Interviewer: An isoleucine juts from a helix on our target, the ClpS adapter protein from the Bacteroidota/Chlorobiota group, with a small patch of polar residues around it. The target sequence is: MSVIEKTQEIAEVEELLVDQFDLMLYNDDVNTFDHVINQLVKYCDHNVIQAEQCAYIVHHNGKCQVKHGEYDKLKPICEALLEKGLSAKIE

The starting antibody Fv is: VH: QVQLVESGPEMRKPGESLKISCKTSGYNLKDYPIAWVRQLPGKGLQWMGIIDYQYSFKRYHPSVQGHVTMSTDSSLTTAYLQWSSLKASDTGIYYCAREDISEKLLVGLDSWGQGTLVTVSS VL: DIQLTQSPDSLAVSLGERATINCKSSQSLLFEDLKIQRLAWYQHKSGQPPKLLFFWGSTRASGVSDRFSGSGSGTDFTLTIDNLQAEDVALYYCQHSYMYLYNFGQGTKLEIK

The predicted pose of the binder on its target:
Amino acid sequence: MSVIEKTQEIAEVEELLVDQFDLMLYNDDVNTFDHVINQLVKYCDHNVIQAEQCAYIVHHNGKCQVKHGEYDKLKPICEALLEKGLSAKIE
Amino acid sequence: QVQLVESGPEMRKPGESLKISCKTSGYNLKDYPIAWVRQLPGKGLQWMGIIDYQYSFKRYHPSVQGHVTMSTDSSLTTAYLQWSSLKASDTGIYYCAREDISEKLLVGLDSWGQGTLVTVSS
Amino acid sequence: DIQLTQSPDSLAVSLGERATINCKSSQSLLFEDLKIQRLAWYQHKSGQPPKLLFFWGSTRASGVSDRFSGSGSGTDFTLTIDNLQAEDVALYYCQHSYMYLYNFGQGTKLEIK
Repeated sequence: MSVIEKTQEIAEVEELLVDQFDLMLYNDDVNTFDHVINQLVKYCDHNVIQAEQCAYIVHHNGKCQVKHGEYDKLKPICEALLEKGLSAKIE
Repeated sequence: QVQLVESGPEMRKPGESLKISCKTSGYNLKDYPIAWVRQLPGKGLQWMGIIDYQYSFKRYHPSVQGHVTMSTDSSLTTAYLQWSSLKASDTGIYYCAREDISEKLLVGLDSWGQGTLVTVSS
Repeated sequence: DIQLTQSPDSLAVSLGERATINCKSSQSLLFEDLKIQRLAWYQHKSGQPPKLLFFWGSTRASGVSDRFSGSGSGTDFTLTIDNLQAEDVALYYCQHSYMYLYNFGQGTKLEIK
């Protein structure tokens, strides 16, 4: 087993041992697509194509996962989205 | 040096399948989306869709949704455009192109394949 | 669905003169929060793939002659070619990147008069 393969295997195990959460965005009828896209690019590290995709899914399907990770990393992002008037939730 | 090299001209009959390829080099396919753009006889350029490997999504223009499939290989060097059942109206030139992204924003289709001529006739 | 309408559909201009091509969008292409225009221009010469000329409305792509300029904002955009040369004979397209579908205009054919 190479060093690279062993490093990847260890990282996979560590991820399984840490609780993982989803940052969800829910549809609302007040925010424009451009506003939603801008916040996703700014706070969720999306490029515009990804942000547009999420905004479109939220509009048509009611919700979309916009980021995945550890709670303490998602919490400040969720708070920023809420401050900007978006319906965000960590699940 | 960024290059997109498409597979050669294809001749088919209606109802046949076809898969054309776009081999990329000089950059990492996972870092930039690939768009497909076609030009049908007597028409201008038509955006068909875009595939983004990094975020595992595809987006199709409604005029081709359900008719074509975009994909990439597991080695992340080649993008594909595929028909399960060609129509005579699919005759045209098909380009793959790299969508440049700078600071999370779309720039434009900055590198293009040479085009694949697809001819579909009885 | 955004519609891009180019005008004219074709034009013929004498060598050394100025060519002007317009692109009108059915909706504003300004991304206000990020301050960019979601419009690009392409040149498509016979037998070659299209070439990116401008992005974000007026930003010049690498390797594009300073005889070309892109301008406009919101719904109205203009591609201008000064001191027209024979090699500028081509089809020209605008393309938007507004929301989901990135359609091209119908194209404008530029010829030497």

How should we read the results?

Designer: All structures and binding effects are computed; nothing is measured. Numbering is sequential along each chain. H: and L: mark the antibody's heavy and light chains, and unprefixed residues, like that isoleucine, Ile49, are the target's. Each mutant is compared with the incumbent, the best design so far.

Interviewer: What does H:Y55N + H:L105Y + L:D33E do?

Designer: H:Tyr55 hydrogen-bonds to Gln50, H:Leu105 grazes Val48, and L:Asp33 hydrogen-bonds to Asn38. Predicted affinity holds level, so the incumbent stays. Both hydrogen bonds disappear while H:Tyr105 covers Val41 and Val48, perhaps offsetting the loss.

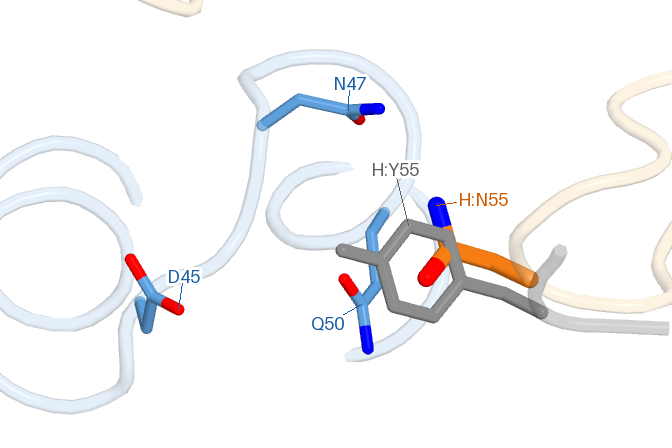
H:Y55N is shown near Asp45, Asn47 and Gln50, with the old side chain gray, the new orange and target residues blue. These views use one predicted model apiece and draw its polar contacts as dashes; the text follows the consensus of the predictions, so the two can differ.

Interviewer: And H:Y55R + H:L105P + L:Y102S?

Designer: Besides those heavy-chain positions, this changes L:Tyr102, which hydrogen-bonds to Glu52. It is predicted to destabilize the complex greatly. No reliable binding geometry emerges; serine may be too short for Glu52, or proline may distort CDR-H3.

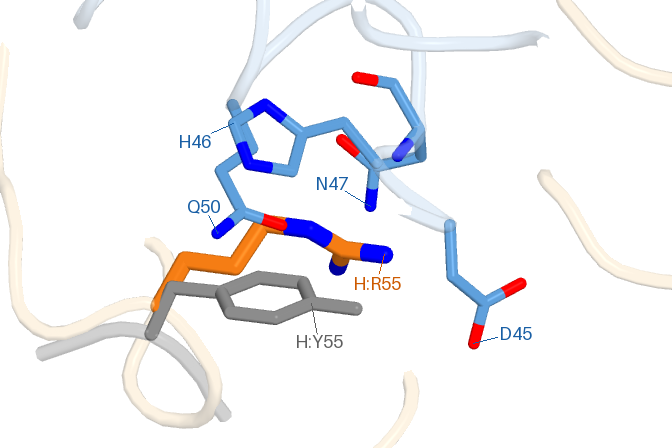
H:Y55R, overlaid on the earlier pose, appears with Asp45, His46, Asn47 and Gln50.

Interviewer: What about L:F31W + L:M99L?

Designer: L:Phe31 lies against Asp34, Ile37 and Asn38; L:Met99 touches Phe33 and makes a backbone hydrogen bond to Glu52. The prediction is a tie. Tryptophan exchanges Asp34 for Val48, leucine only brushes Glu52, and L:Tyr98 picks up Asp34, so contacts seem merely redistributed.

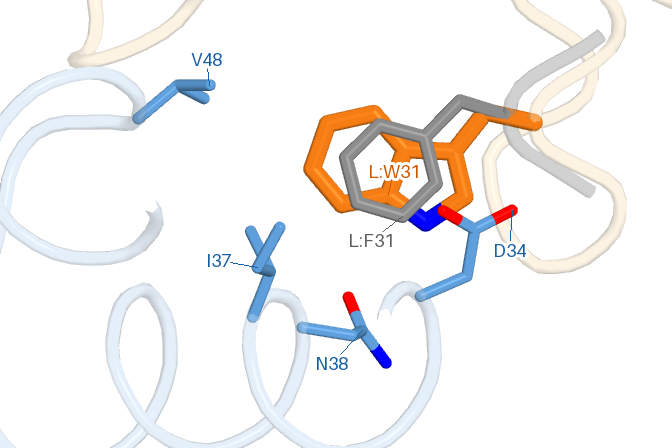
L:F31W is drawn with Asp34, Ile37, Asn38 and Val48.

Interviewer: How does H:D52F + H:Y55L + H:L106P fare?

Designer: H:Asp52 skims Asn47, H:Tyr55 bonds to Gln50, and H:Leu106 rests on Ile49. The mutant comes out far behind in the prediction, with no dependable placement. Phenylalanine could crowd CDR-H2, or proline could bend CDR-H3 away from Ile49.

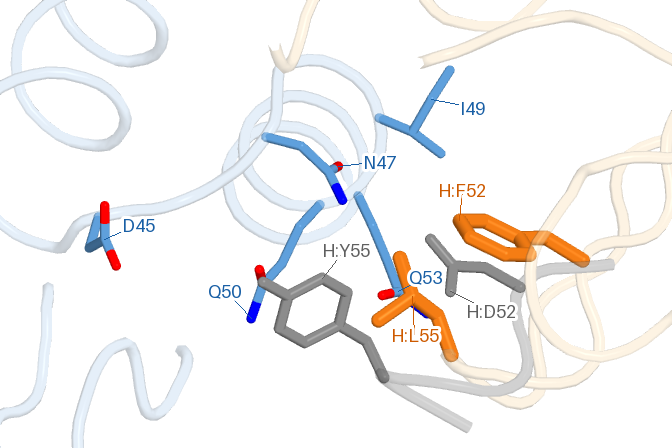
H:Y55L and H:D52F appear with Asp45, Asn47, Ile49, Gln50 and Gln53.

Interviewer: Suppose we pair H:L105Y + L:M99L.

Designer: The original leucine grazes Val48, and the methionine meets Phe33 and Glu52. The pair is computed to be neutral. Tyrosine again covers both valines, and L:Leu99 preserves methionine's contacts this time, but the extra packing brings no evident gain.

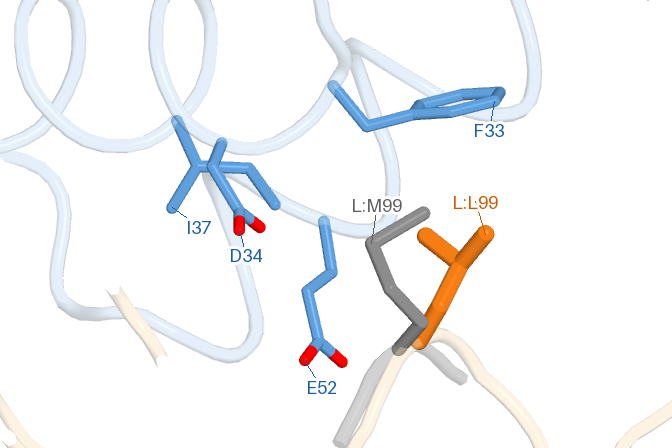
L:M99L is shown beside Phe33, Asp34, Ile37 and Glu52.

Interviewer: What happens with H:L29F + L:L101I?

Designer: Neither leucine, in CDR-H1 or CDR-L3, touches the target consistently. Predicted affinity rises, and this becomes the incumbent. The replacements make no lasting contact either, so contacts don't explain it; better support for the loops is one possibility.

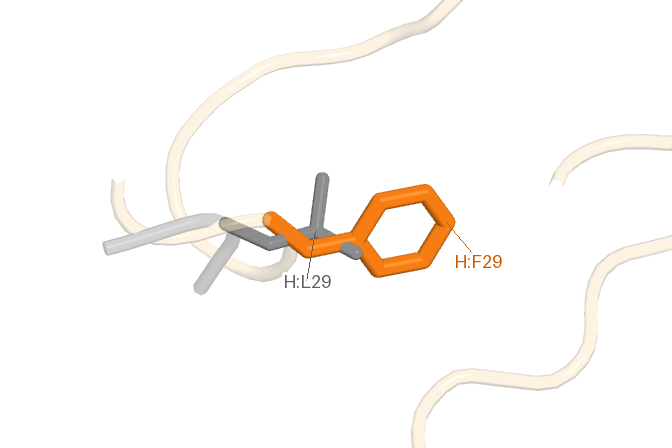
H:L29F is shown with no target residue close enough to draw.

Interviewer: Take H:K104Q + L:F31Q + L:L34Y.

Designer: H:Lys104 forms a salt bridge with Asp45, touches Val41 and Asn47, and pairs backbones with Val48. L:Phe31 covers Ile37 and its neighbors, while L:Leu34 brushes Asn38. Predicted affinity falls sharply, and the binding geometry becomes uncertain. Losing the charge facing Asp45 is a plausible, unisolated cause.

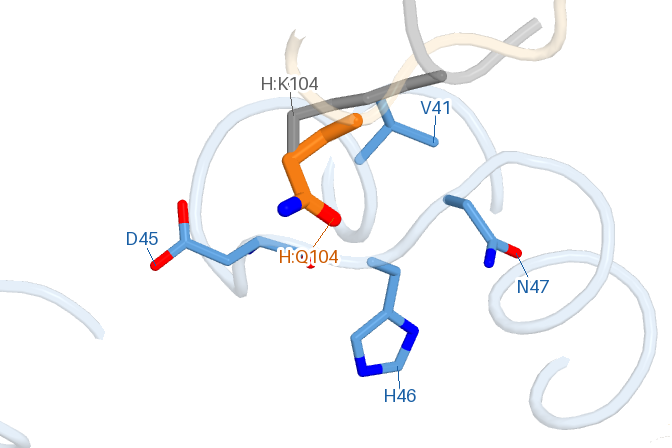
H:K104Q appears with Val41, Asp45, His46 and Asn47.

Interviewer: And H:P33F + H:Y55D + H:R59K?

Designer: H:Pro33 sits on Ile49, and H:Tyr55 contacts Asn47 and Gln50. H:Arg59 bridges to Glu52 and hydrogen-bonds to Gln53 and the Ile49 backbone. The combination is computed to be strongly unfavorable, with no trustworthy pose. Lysine probably cannot reproduce arginine's spread of bonds, and phenylalanine may crowd Ile49.

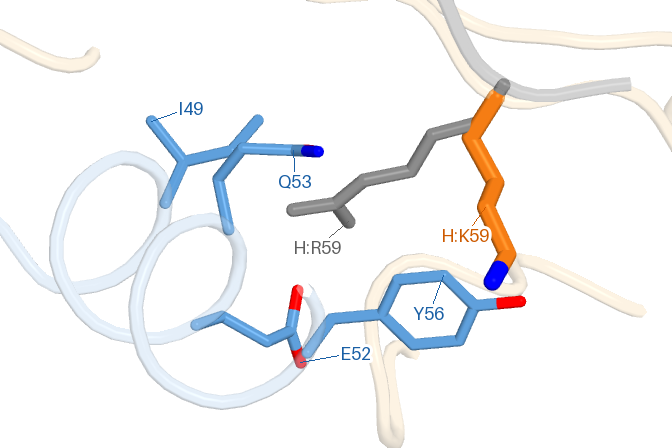
H:R59K, overlaid on the earlier pose, is shown with Ile49, Glu52, Gln53 and Tyr56.

Interviewer: What follows from H:P33G + L:L30R?

Designer: The proline touches Ile49, and L:Leu30 skims Asp34. This is predicted to destabilize the complex severely. Neither replacement holds a contact, and the hydrogen bonds from H:Tyr55 to Gln50 and H:Arg59 to Gln53 vanish. New contacts elsewhere, including a salt bridge from L:Asp33 to Lys42, suggest a shifted fit, perhaps because glycine loosens CDR-H1.

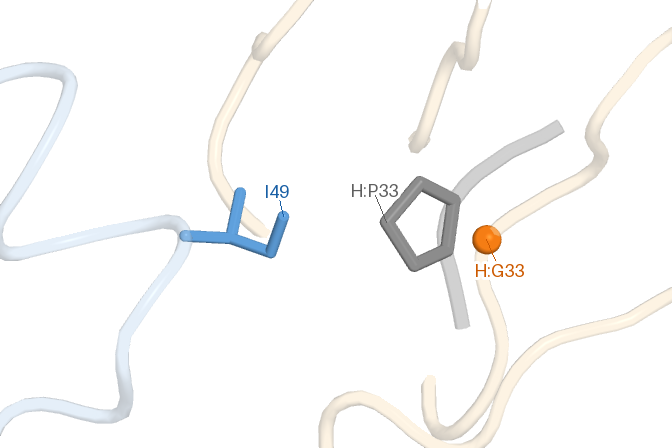
H:P33G is drawn beside Ile49.

Interviewer: How about H:Q54E + H:L106V?

Designer: H:Gln54 has no stable contact; H:Leu106 now lies against Val48 and Ile49. Predicted affinity hardly moves. Valine keeps only Ile49, which H:Ile101 joins as H:Pro33 leaves, and hydrogen bonds to Glu52 and Gln53 lapse. The packing around Ile49 seems adaptable.

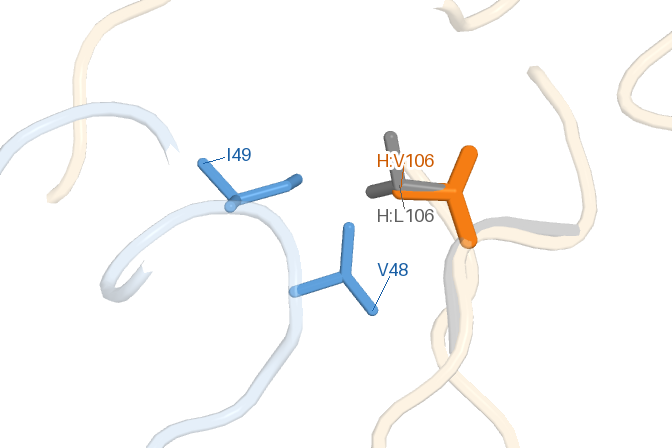
H:L106V is shown with Val48 and Ile49.

Interviewer: Consider H:Y55I + L:L30V + L:R38Y.

Designer: H:Tyr55 meets Asn47 and Gln50, L:Leu30 grazes Asp34, and L:Arg38 forms a salt bridge with Asp34. The prediction puts this mutant far behind, without a credible pose. Tyrosine cannot supply arginine's charge, which may matter, though the other substitutions could contribute.

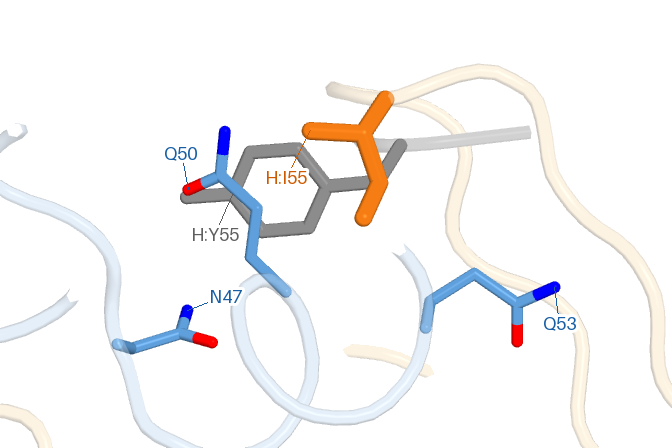
H:Y55I appears with Asn47, Gln50 and Gln53.

Interviewer: What of H:E99I + L:D33E + L:Y100L?

Designer: H:Glu99 has no regular target partner, and L:Asp33 bonds to Asn38. L:Tyr100 touches Tyr56 and hydrogen-bonds to Gln53 and, through backbone, Glu52. The set is computed to be favorable and becomes the incumbent. H:Ile99 brushes Ile49, L:Glu33 keeps the Asn38 bond, and L:Leu100 retains the backbone bond while nestling against Glu52 and Gln53. H:Arg59 shifts toward Tyr56, and H:Ile101 takes over from H:Pro33 and H:Phe57 on Ile49. Removing a charge near that hydrophobic residue may help, but no substitution is isolated.

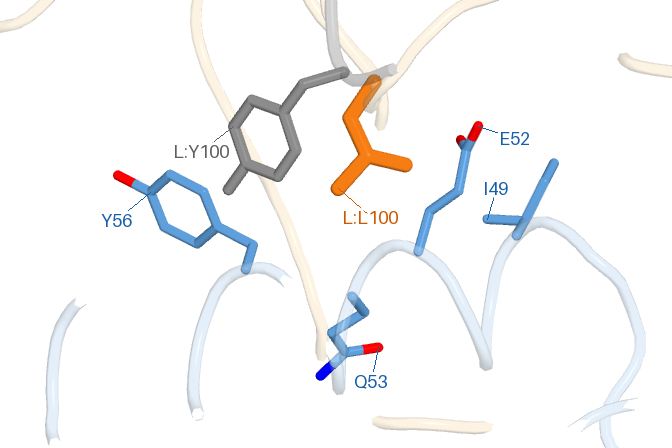
L:Y100L is drawn with Ile49, Glu52, Gln53 and Tyr56.

Interviewer: And H:L105A + L:F31A?

Designer: The leucine grazes Val48, while the phenylalanine spans Asp34, Ile37 and Asn38. The complex is predicted to be about as stable as before. H:Ala105 still brushes Val48, but L:Ala31 loses contact, suggesting that the ring is dispensable here.

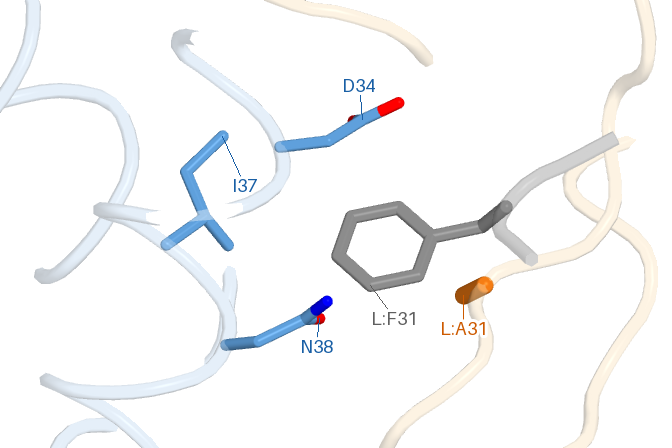
L:F31A is shown beside Asp34, Ile37 and Asn38.

Interviewer: Where does H:K104P + L:R38N land?

Designer: These residues form the salt bridges to Asp45 and Asp34. Predicted affinity falls steeply, leaving no convincing arrangement. Both charges go, and proline lacks the backbone NH that may pair with Val48; any of these losses could be responsible.

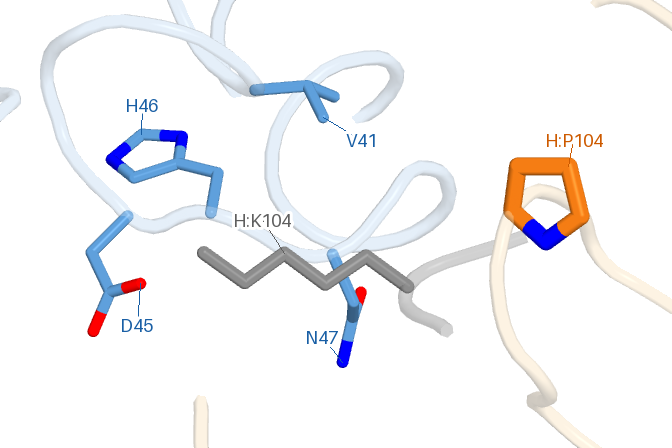
H:K104P, overlaid on the earlier pose, appears with Val41, Asp45, His46 and Asn47.

Interviewer: What does H:F57L + H:L106R + L:S97N bring?

Designer: H:Phe57 rests on Gln53, H:Leu106 on Ile49, and L:Ser97 skims Glu52. The mutant comes out even in the prediction. Leucine and asparagine preserve their predecessors' contacts. H:Arg106 lets go of Ile49, but H:Val107 moves in, apparently compensating.

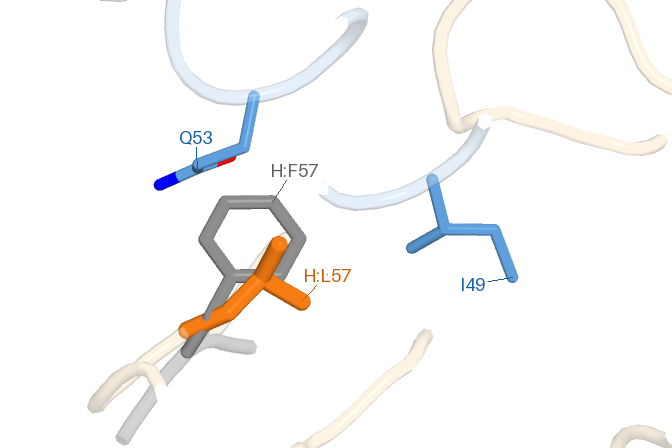
H:F57L is drawn with Ile49 and Gln53.

Interviewer: And H:L105Y + L:L34V?

Designer: These leucines lightly touch Val48 and Asn38, respectively. The pair is predicted to stabilize the complex and is kept. H:Tyr105 covers Val41 and Val48, L:Val34 loses contact, and H:Phe57 returns to Ile49. Covering the valines may help, but earlier mutants with this tyrosine only tied, so it cannot take sole credit.

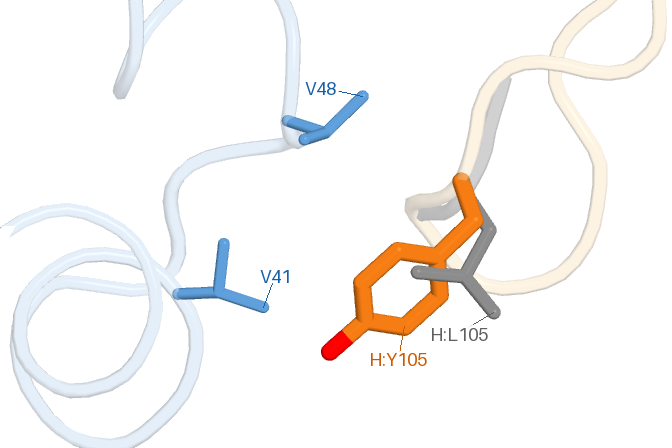
H:L105Y is shown with Val41 and Val48.

Interviewer: Which design is best overall?

Designer: That one, far ahead of the start in the prediction and with a confidently modelled interface. It carries H:L29F + H:E99I + H:L105Y + L:D33E + L:L34V + L:Y100L + L:L101I, and its sequence is: VH: QVQLVESGPEMRKPGESLKISCKTSGYNFKDYPIAWVRQLPGKGLQWMGIIDYQYSFKRYHPSVQGHVTMSTDSSLTTAYLQWSSLKASDTGIYYCARIDISEKYLVGLDSWGQGTLVTVSS VL: DIQLTQSPDSLAVSLGERATINCKSSQSLLFEEVKIQRLAWYQHKSGQPPKLLFFWGSTRASGVSDRFSGSGSGTDFTLTIDNLQAEDVALYYCQHSYMLIYNFGQGTKLEIK

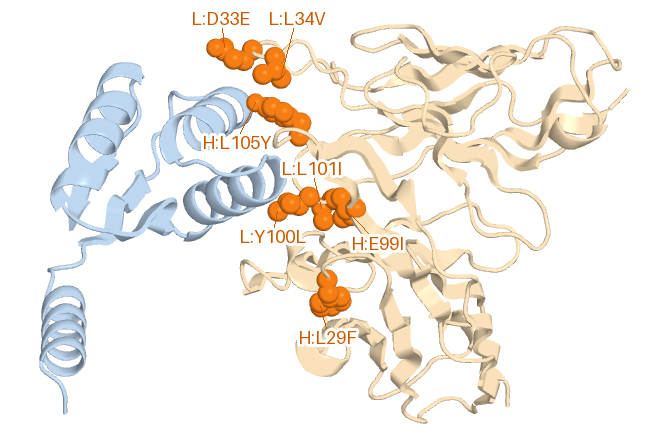
The final complex shows the target pale blue, the binder pale orange and the substituted side chains as orange spheres.

Interviewer: So what does this target want?

Designer: The predictions favor hydrophobic cover for Ile49, shared among H:Ile50, H:Phe57, H:Ile101 and H:Leu106, with room for an aromatic at H:105 over Val41 and Val48. They favor positive charges facing Asp45 and Asp34, from H:Lys104 and L:Arg38, and hydrogen-bond donors for Gln53 and Glu52, from H:Arg59 and L:Tyr102. Backbone bonds from H:104 to Val48, and from L:99 and L:100 to Glu52, complete the interface. L:31 and H:57 tolerate smaller side chains.

They argue against removing those charges or donors, putting proline at H:104 through H:106, or replacing H:Pro33. Replacing H:Tyr55 never comes with a predicted gain, though asparagine is tolerated. Every substitution comes with others, so these warnings about individual positions remain inferences.